Student: What is the starting design, and how does it sit?

Tutor: It is a nanobody against a SnoaL-like domain-containing protein from unclassified Porticoccaceae. All structures and binding changes here are computed, with no measurement to confirm them.

Target: MKSVEQRIQTLEDRQALQELTSSYLIALDDAADLEQLLNHFTDDAVFDMTALDYPTFEGMAALRELFTGAFASMNHSAHYATNFKIDSLEQDRASARTHAMGMGVPVEGESVLFYVQYHLQFQRINGNWKIKSLRGQPLMPIS

Starting nanobody: QVQLQESGGGLVQPGGSLRLSCAASGTTLSRFGLGWYRQAPGKERELVASIFVGDYTNYAESVEGRFTISRDNVKNTLYLQMNSLKPEDTAMYYCRDYLYGSWGQGTQVTVSS

Folding the sequences together gives this model.
């Protein structure tokens, strides 16, 4: 039987995980502060879009290169995440999934649109939740 | 629509070299990221090399040290320099533009013993 304090902590953690995920996507779309964006991730985080035929990016150095490229390649972007569902929640680890629709106007070329399911793993580091891994799976064919 | 076209494949002896090229029409190759993939008969398509902004590159373990990915922004062309070719490098090679999810039609590389 969980104490009132434990139940409150669980509710706060659930809210914090959703806020962290939304904050990451907003930081990505704002494209204004690379270090603030990277601070959403653990130092050893994995960004895995191999189901979309992308390479994997592991660790802070690789993530920095990935997001530097994302910021440099887009004039406008928007990510809409819905159906956020926590699949597991422990004291210092959690997992969730969400559906995302992403759209962008690149600096050169045609606009892009994609539909993916994100699978997230989270880790609490010094009292703060961080993204430990982000894996994408397509929701529908990408041409 | 981005259309990609690979070229530079062919027949080569073990130990030889080839340089693959990938050009785009309709627009420029994206600055976000580009990659080379290969598919041998009866196998799944696999990543060979990728290049992202700032010349951040990744290589499959099987080709590291032998293959080099590069891009020329003036010529709007992606390259794969393949040295010390082995029979196991025989495959159809495809380029990909990660921004659009585009694939080329492929160019055949055959390394015959």
């Amino acid at each position: 039987m969980k104490s009132v304090e434990q139940r409150i902590q669980t509710l706060e953690d659930r809210q914090a995980l959703q806020e962290l995920t939304s904050s990451y996507l907003i930081a990505l779309d704002d494209a204004a502060d690379l270090e603030q964006l990277l601070n959403h991730f653990t130092d050893d985080a994995v960004f895995d879009m191999t189901a979309l035929d992308y390479p994997t990016f592991e660790g802070m150095a690789a993530l920095r290169e990935l997001f530097t490229g994302a910021f440099a390649s887009m004039n406008h972007s928007a990510h809409y995440a819905t159906n956020f569902k926590i699949d597991s929640l422990e004291q210092d680890r959690a997992s969730a999934r969400t559906h995302a629709m992403g759209m962008g106007v690149p600096v050169e070329g045609e606009s892009v649109l994609f539909y993916v399911q994100y699978h997230l793993q989270f880790q609490r580091i010094n009292g703060n939740w961080k993204i430990k891994s982000l894996r994408g799976q397509p929701l529908m064919p990408i041409s | 629509q981005v259309q990609l076209q690979e070229s530079g494949g062919g027949l080569v002896q073990p130990g030889g070299s080839l340089r693959l090229s990938c050009a785009a029409s309709g627009t420029t190759l994206s600055r976000f990221g580009l990659g080379w993939y290969r598919q041998a008969p009866g196998k799944e398509r696999e990543l060979v090399a990728s290049i992202f902004v700032g010349d951040y590159t990744n290589y499959a373990e099987s080709v590291e040290g032998r293959f080099t990915i590069s891009r020329d922004n003036v010529k709007n062309t992606l390259y794969l320099q393949m040295n010390s070719l082995k029979p196991e490098d025989t495959a159809m090679y495809y380029c990909r533009d990660y921004l659009y999810g585009s694939w080329g039609q492929g160019t055949q590389v055959t390394v015959s013993s």

Numbering runs sequentially along each chain, without an antibody scheme. The binder's CDR1 and CDR2 meet a target helix spanning Ala62 to Ser73. CDR3 reaches the target's loop at Leu52 to Pro55 and its stretch from Pro106 to Val112. Framework residues Tyr37 and Trp103 lie against target Asp53, and Leu47 against target Pro55.

Student: The opening round puts glutamine in place of Phe32, a CDR1 ring that rests against target Tyr54, Leu66, Gly69 and Ala70. What happens?

Tutor: It comes out far behind in the prediction, with no reliable placement on the target. That patch is largely nonpolar, and a flexible amide probably covers it poorly. The start remains the parent sequence, the best so far.

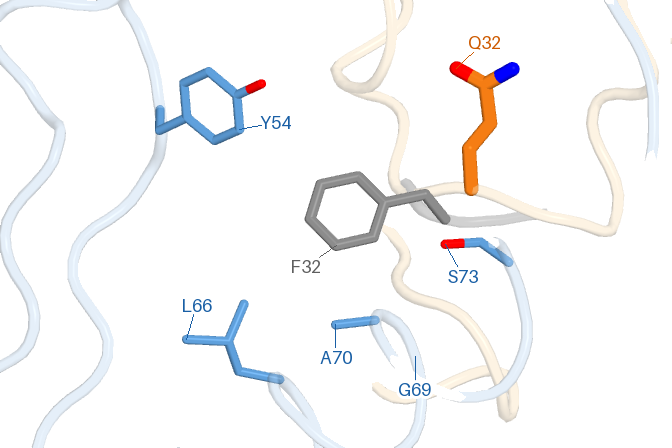
Glutamine (orange) in place of Phe32 (gray), overlaid on the earlier pose, with target Tyr54, Leu66, Gly69 and Ala70 in blue. Dashes in these pictures mark polar contacts in a single prediction; the text follows the consensus of the predictions, so the two can differ.

Student: What about phenylalanine in place of both Tyr98 and Leu99 in CDR3? Tyr98 lies against target Tyr54 and Pro55, with a backbone hydrogen bond to Tyr54, while Leu99 touches target Met74 and Pro106.

Tutor: The pair is computed to be strongly unfavorable, and the pose becomes uncertain. One edit removes a hydroxyl and the other adds bulk, but this round cannot separate their effects.

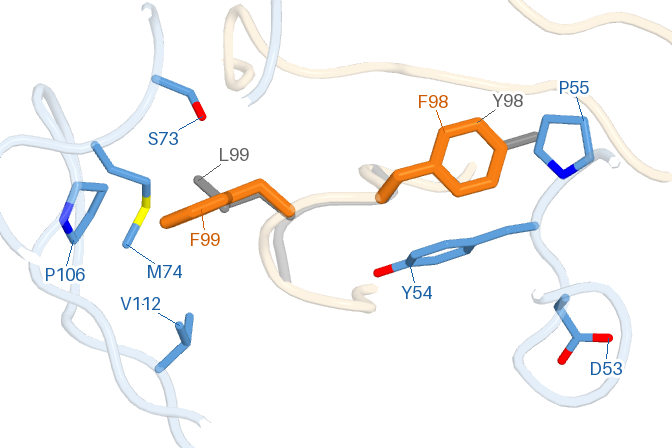
Phenylalanine in place of Tyr98 and Leu99, near target Tyr54, Pro55, Met74 and Pro106.

Student: And glycine in place of Tyr56, which reaches from CDR2 to target Phe57, Ala62 and Glu65?

Tutor: It is about level by the score, so the parent sequence stays. Gly56 forms a backbone hydrogen bond to target Glu65, which the binder's Phe52 now touches too. These gains may offset the missing ring, along with Phe32's lost contact with target Tyr54 and Arg96's lost salt bridge to target Asp53.

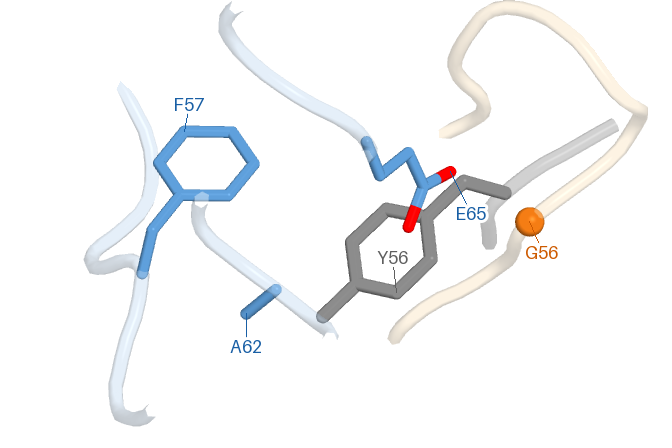
Glycine in place of Tyr56, beside target Phe57, Ala62 and Glu65.

Student: Then comes tryptophan in place of Thr27, a CDR1 residue that only grazes target Gly109.

Tutor: The prediction is essentially unchanged, and the edit is not kept. Trp27 just brushes target Glu110, and the binder's Gln1 loses its backbone hydrogen bond there. The large ring apparently finds little to cover at this edge.

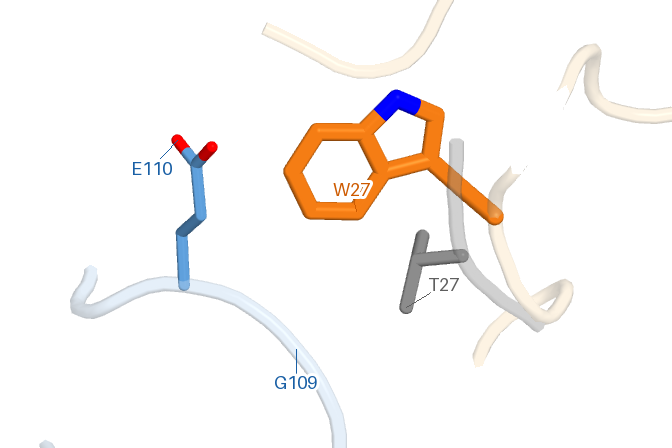
Tryptophan in place of Thr27, near target Gly109 and Glu110.

Student: How does phenylalanine in place of Leu99 fare alone, where leucine meets target Met74 and Pro106?

Tutor: It is inferior by the score. The ring keeps both contacts and adds target Val112, while Tyr98 gains contact with target Asp53. However, the binder loses Gln1's hydrogen bond to Glu110, Tyr100's to Glu108, and Arg96's salt bridge to Asp53. The bulk may nudge CDR3 out of position. The earlier pair fell further, suggesting that phenylalanine at 98 carried its own cost.

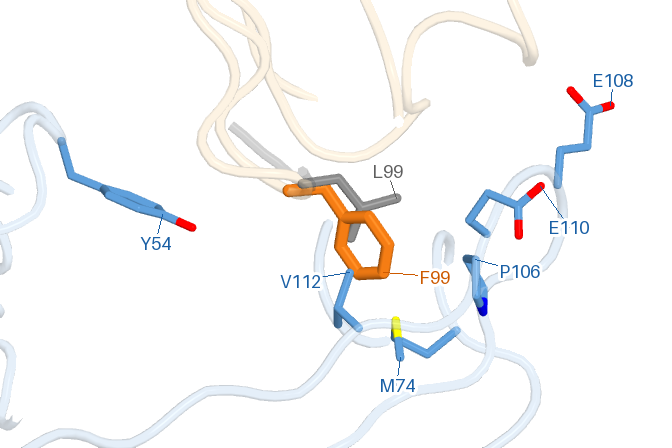
Phenylalanine in place of Leu99, among target Met74, Pro106 and Val112.

Student: What of asparagine in place of Phe52, the CDR2 ring against target Pro55 and Phe57?

Tutor: That is computed to be highly unfavorable, and no dependable pose emerges. Proline and phenylalanine offer good surfaces for an aromatic partner, which a small polar group probably cannot replace.

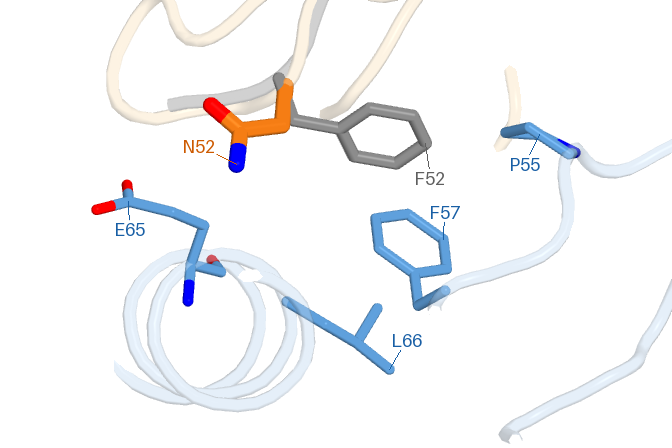
Asparagine in place of Phe52, overlaid on the earlier pose by target Pro55 and Phe57.

Student: Next is alanine in place of Gly101, a CDR3 residue with no stable target contact.

Tutor: It comes out ahead in the prediction and joins the parent sequence. Ala101 makes no lasting contact either. Elsewhere, the binder's Arg31 gains a salt bridge to Glu108 and Tyr98 touches Asp53, while Gln1's bond to Glu110, Val53's contact with Thr68 and Arg96's salt bridge disappear. Those exchanges do not clearly explain the gain. Alanine restricts the backbone more than glycine, so it may steady the loop.

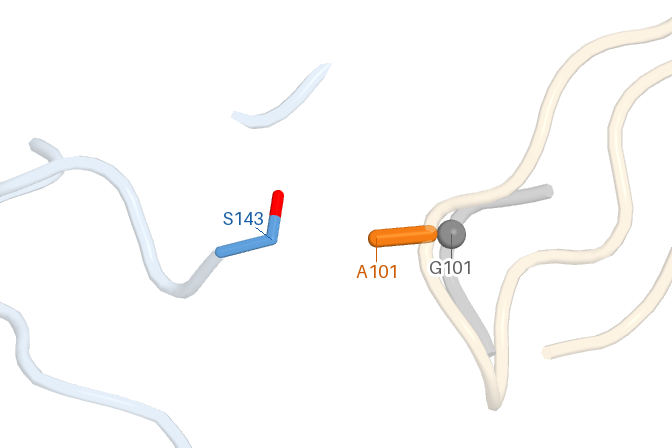
Alanine in place of Gly101, with target Ser143.

Student: And valine in place of Arg96? This CDR3 arginine now lies against target Asp53 and hydrogen-bonds to the backbone of Leu52 and Asp53.

Tutor: The edit is computed to be unfavorable. Val96 has no persistent contact, though the binder's Thr28 gains one with target Glu108. Valine is short and has no side-chain donor, so the lost backbone bonds are the likely cost.

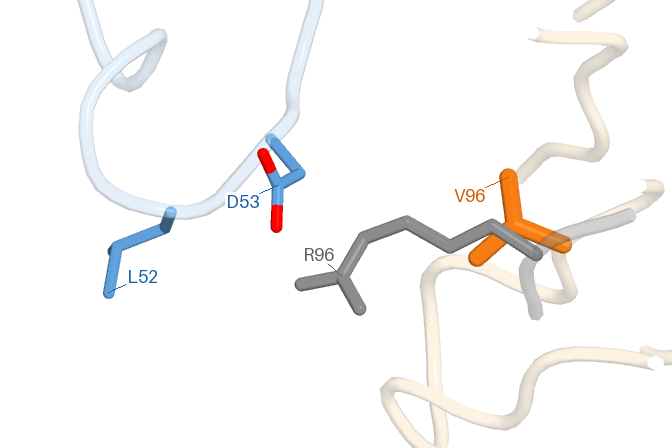
Valine in place of Arg96, near target Leu52 and Asp53.

Student: Take glycine in place of Tyr98 with glutamate in place of Tyr100. Tyr98 covers target Asp53 through Pro55. Tyr100 bonds to the backbone of target Glu108 and Glu110 and touches Val112.

Tutor: Together they fall far behind in the prediction, leaving the placement unresolved. Two rings vanish and a negative charge arrives beside target glutamates. Either edit could be responsible.

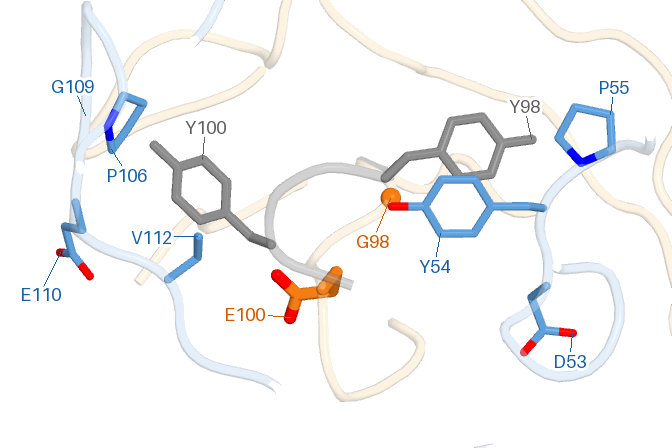
Glycine in place of Tyr98 and glutamate in place of Tyr100, overlaid on the earlier pose near target Tyr54, Pro55, Glu110 and Val112.

Student: What about isoleucine in place of Phe32, which currently touches target Tyr54, Leu66, Gly69, Ala70 and Ser73?

Tutor: It is greatly inferior by the score. Ile32 retains only the Ser73 contact. Considering glutamine as well, the site seems to need the reach and flat face of a ring, beyond simple hydrophobicity.

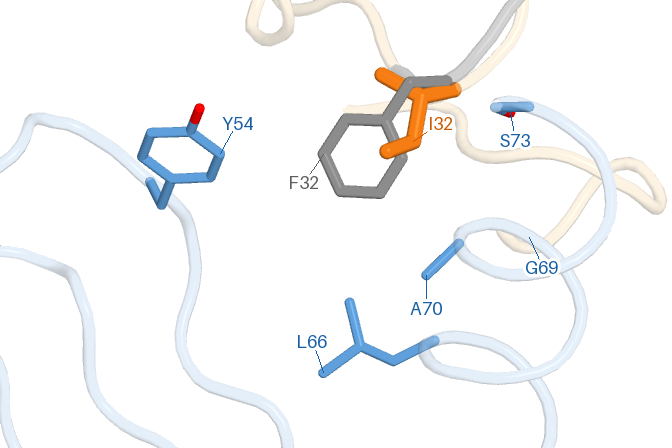
Isoleucine in place of Phe32, with target Tyr54, Leu66, Gly69, Ala70 and Ser73.

Student: Suppose we have tryptophan in place of Arg96 and phenylalanine in place of Leu99. The arginine bonds to target Leu52 and Asp53, and the leucine now meets target Pro106 and Val112.

Tutor: This comes out far behind in the prediction, without a trustworthy pose. Two larger rings may crowd CDR3 while arginine's bonds are lost. Phe99 already trailed alone, so tryptophan's share is unclear.

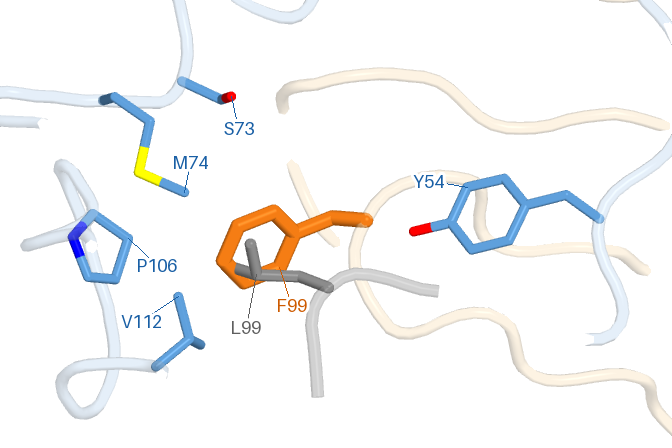
Phenylalanine in place of Leu99, near target Met74, Pro106 and Val112.

Student: How about glutamine in place of Ser50 with arginine in place of Tyr100? Ser50, in CDR2, skims target Pro55, while Tyr100 engages target Glu108, Glu110 and Val112.

Tutor: The combination is computed to be very unfavorable, with no settled position on the target. Arginine might seem suited to glutamates, but tyrosine's bonds were to their backbone. Glutamine could also crowd Pro55, so neither edit can be singled out.

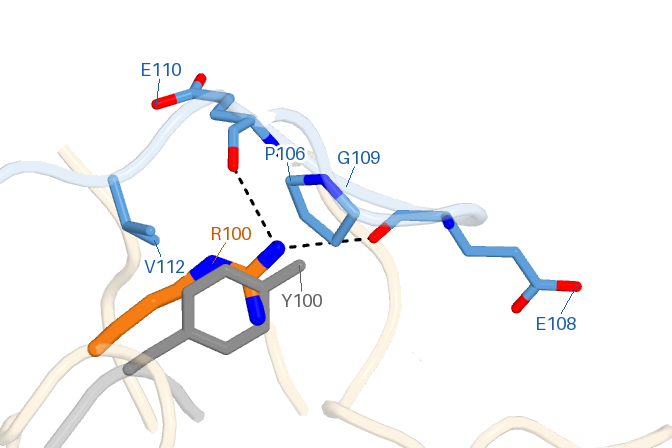
Arginine in place of Tyr100, near target Glu108, Glu110 and Val112.

Student: Now isoleucine in place of Phe32 comes with alanine in place of Ser50. The ring spans target Tyr54 and the helix, and the serine lightly meets target Pro55.

Tutor: By the score, it is far inferior. Ile32 again reaches only target Ser73, Ala50 still grazes Pro55, and Tyr98 loses contact with target Asp53. Isoleucine alone did similar damage, so the missing ring probably accounts for it.

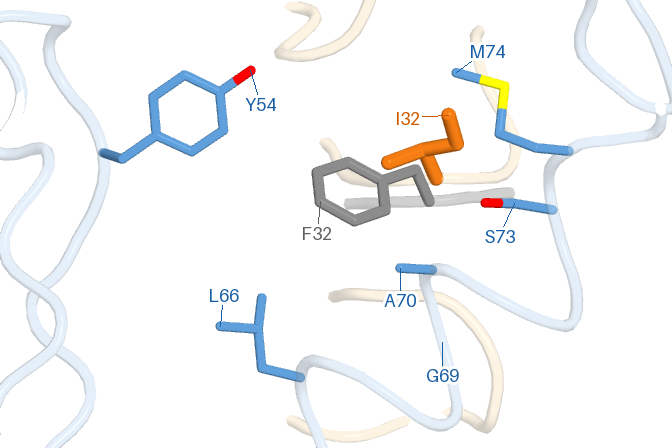
Isoleucine in place of Phe32, with target Tyr54, Leu66, Gly69 and Ser73.

Student: What happens with isoleucine in place of Arg31, the CDR1 residue salt-bridged to target Glu108?

Tutor: It is computed to be favorable and enters the parent sequence alongside Ala101. Ile31 settles against target Ala72 and Ser73, and Gln1 regains its bond to target Glu110. The binder's Phe32, Tyr98 and Leu99 lose contact with Tyr54, Asp53 and Val112, respectively. Covering the end of the helix may be worth more than a salt bridge that competes with water.

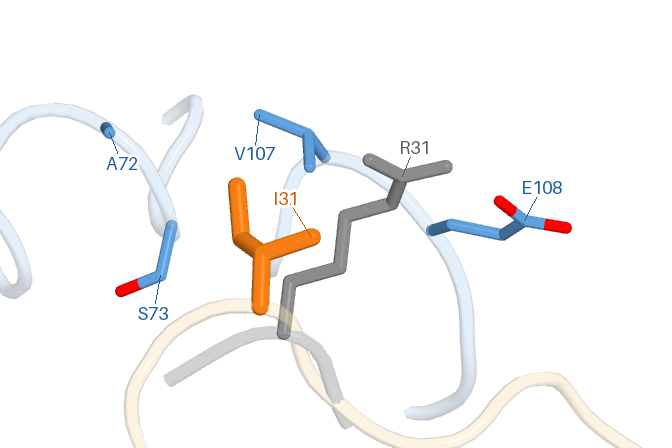
Isoleucine in place of Arg31, with target Ala72, Ser73 and Glu108.

Student: And serine in place of Thr28 with asparagine in place of the binder's Gly54? Thr28, in CDR1, touches and hydrogen-bonds to target Glu108. Gly54, in CDR2, has no regular partner.

Tutor: The pair is superior by the score, and both edits are carried forward. Ser28 keeps the hydrogen bond with less surface contact, while Asn54 faintly touches target Glu65 and Thr68. These small changes do not explain the gain, and neither edit can take the credit alone.

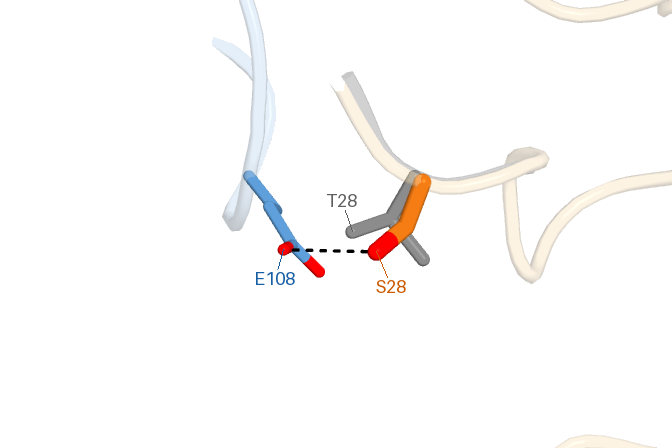
Serine in place of Thr28, beside target Glu108.

Student: What about lysine in place of Tyr98, which still covers target Tyr54 and Pro55 and makes its backbone bond to Tyr54?

Tutor: It ends up far behind in the prediction, and its pose is unreliable. Lysine could in principle keep a backbone bond, so the loss probably reflects trading a flat ring for a flexible, charged chain.

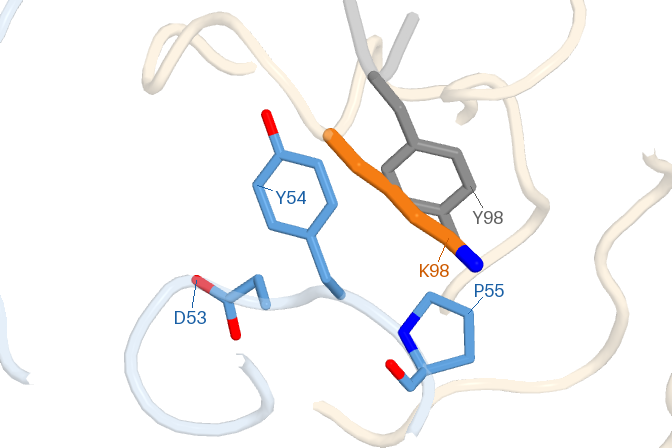
Lysine in place of Tyr98, overlaid on the earlier pose at target Asp53, Tyr54 and Pro55.

Student: And alanine in place of Phe52, the ring against target Pro55 and Phe57?

Tutor: That is computed to be strongly unfavorable, with no convincing placement. Nonpolar alanine fares badly just as polar asparagine did, suggesting that this patch needs a broad side chain.

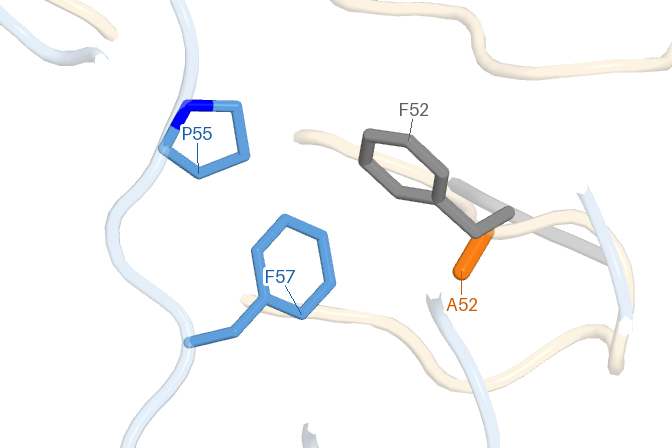
Alanine in place of Phe52, overlaid on the earlier pose by target Pro55 and Phe57.

Student: Which design is best overall?

Tutor: The one carrying Ser28, Ile31, Asn54 and Ala101. It comes out far ahead of the start in the prediction, with a confidently modelled interface.

Final nanobody: QVQLQESGGGLVQPGGSLRLSCAASGTSLSIFGLGWYRQAPGKERELVASIFVNDYTNYAESVEGRFTISRDNVKNTLYLQMNSLKPEDTAMYYCRDYLYASWGQGTQVTVSS

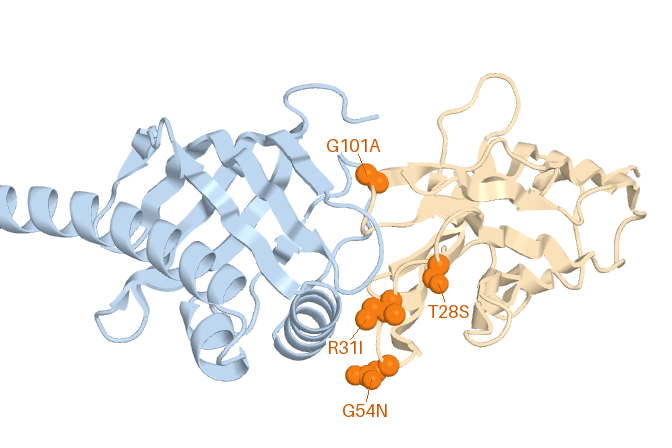
The final complex, with the target pale blue, the binder pale orange and the changed side chains as orange spheres.

Student: So what does this target want from a binder?

Tutor: The predictions favor three aromatic anchors: Phe32 against target Leu66, Gly69 and Ala70, Phe52 against Pro55 and Phe57, and Tyr98 against Tyr54 and Pro55. Around them, they favor Arg96 donating hydrogen bonds to the target backbone at Leu52 and Asp53, and leucine at 99 by Met74 and Pro106. Tyr100 seems worth keeping, although it was never edited alone.

The computed gains come from the margins: nonpolar Ile31 by the helix, alanine at 101, and Ser28 paired with Asn54. Binder positions 27 and 56 appear tolerant. The predictions argue against giving up the anchor rings, adding bulk at 99, or assuming that a positive charge will help just because the target has acidic residues nearby.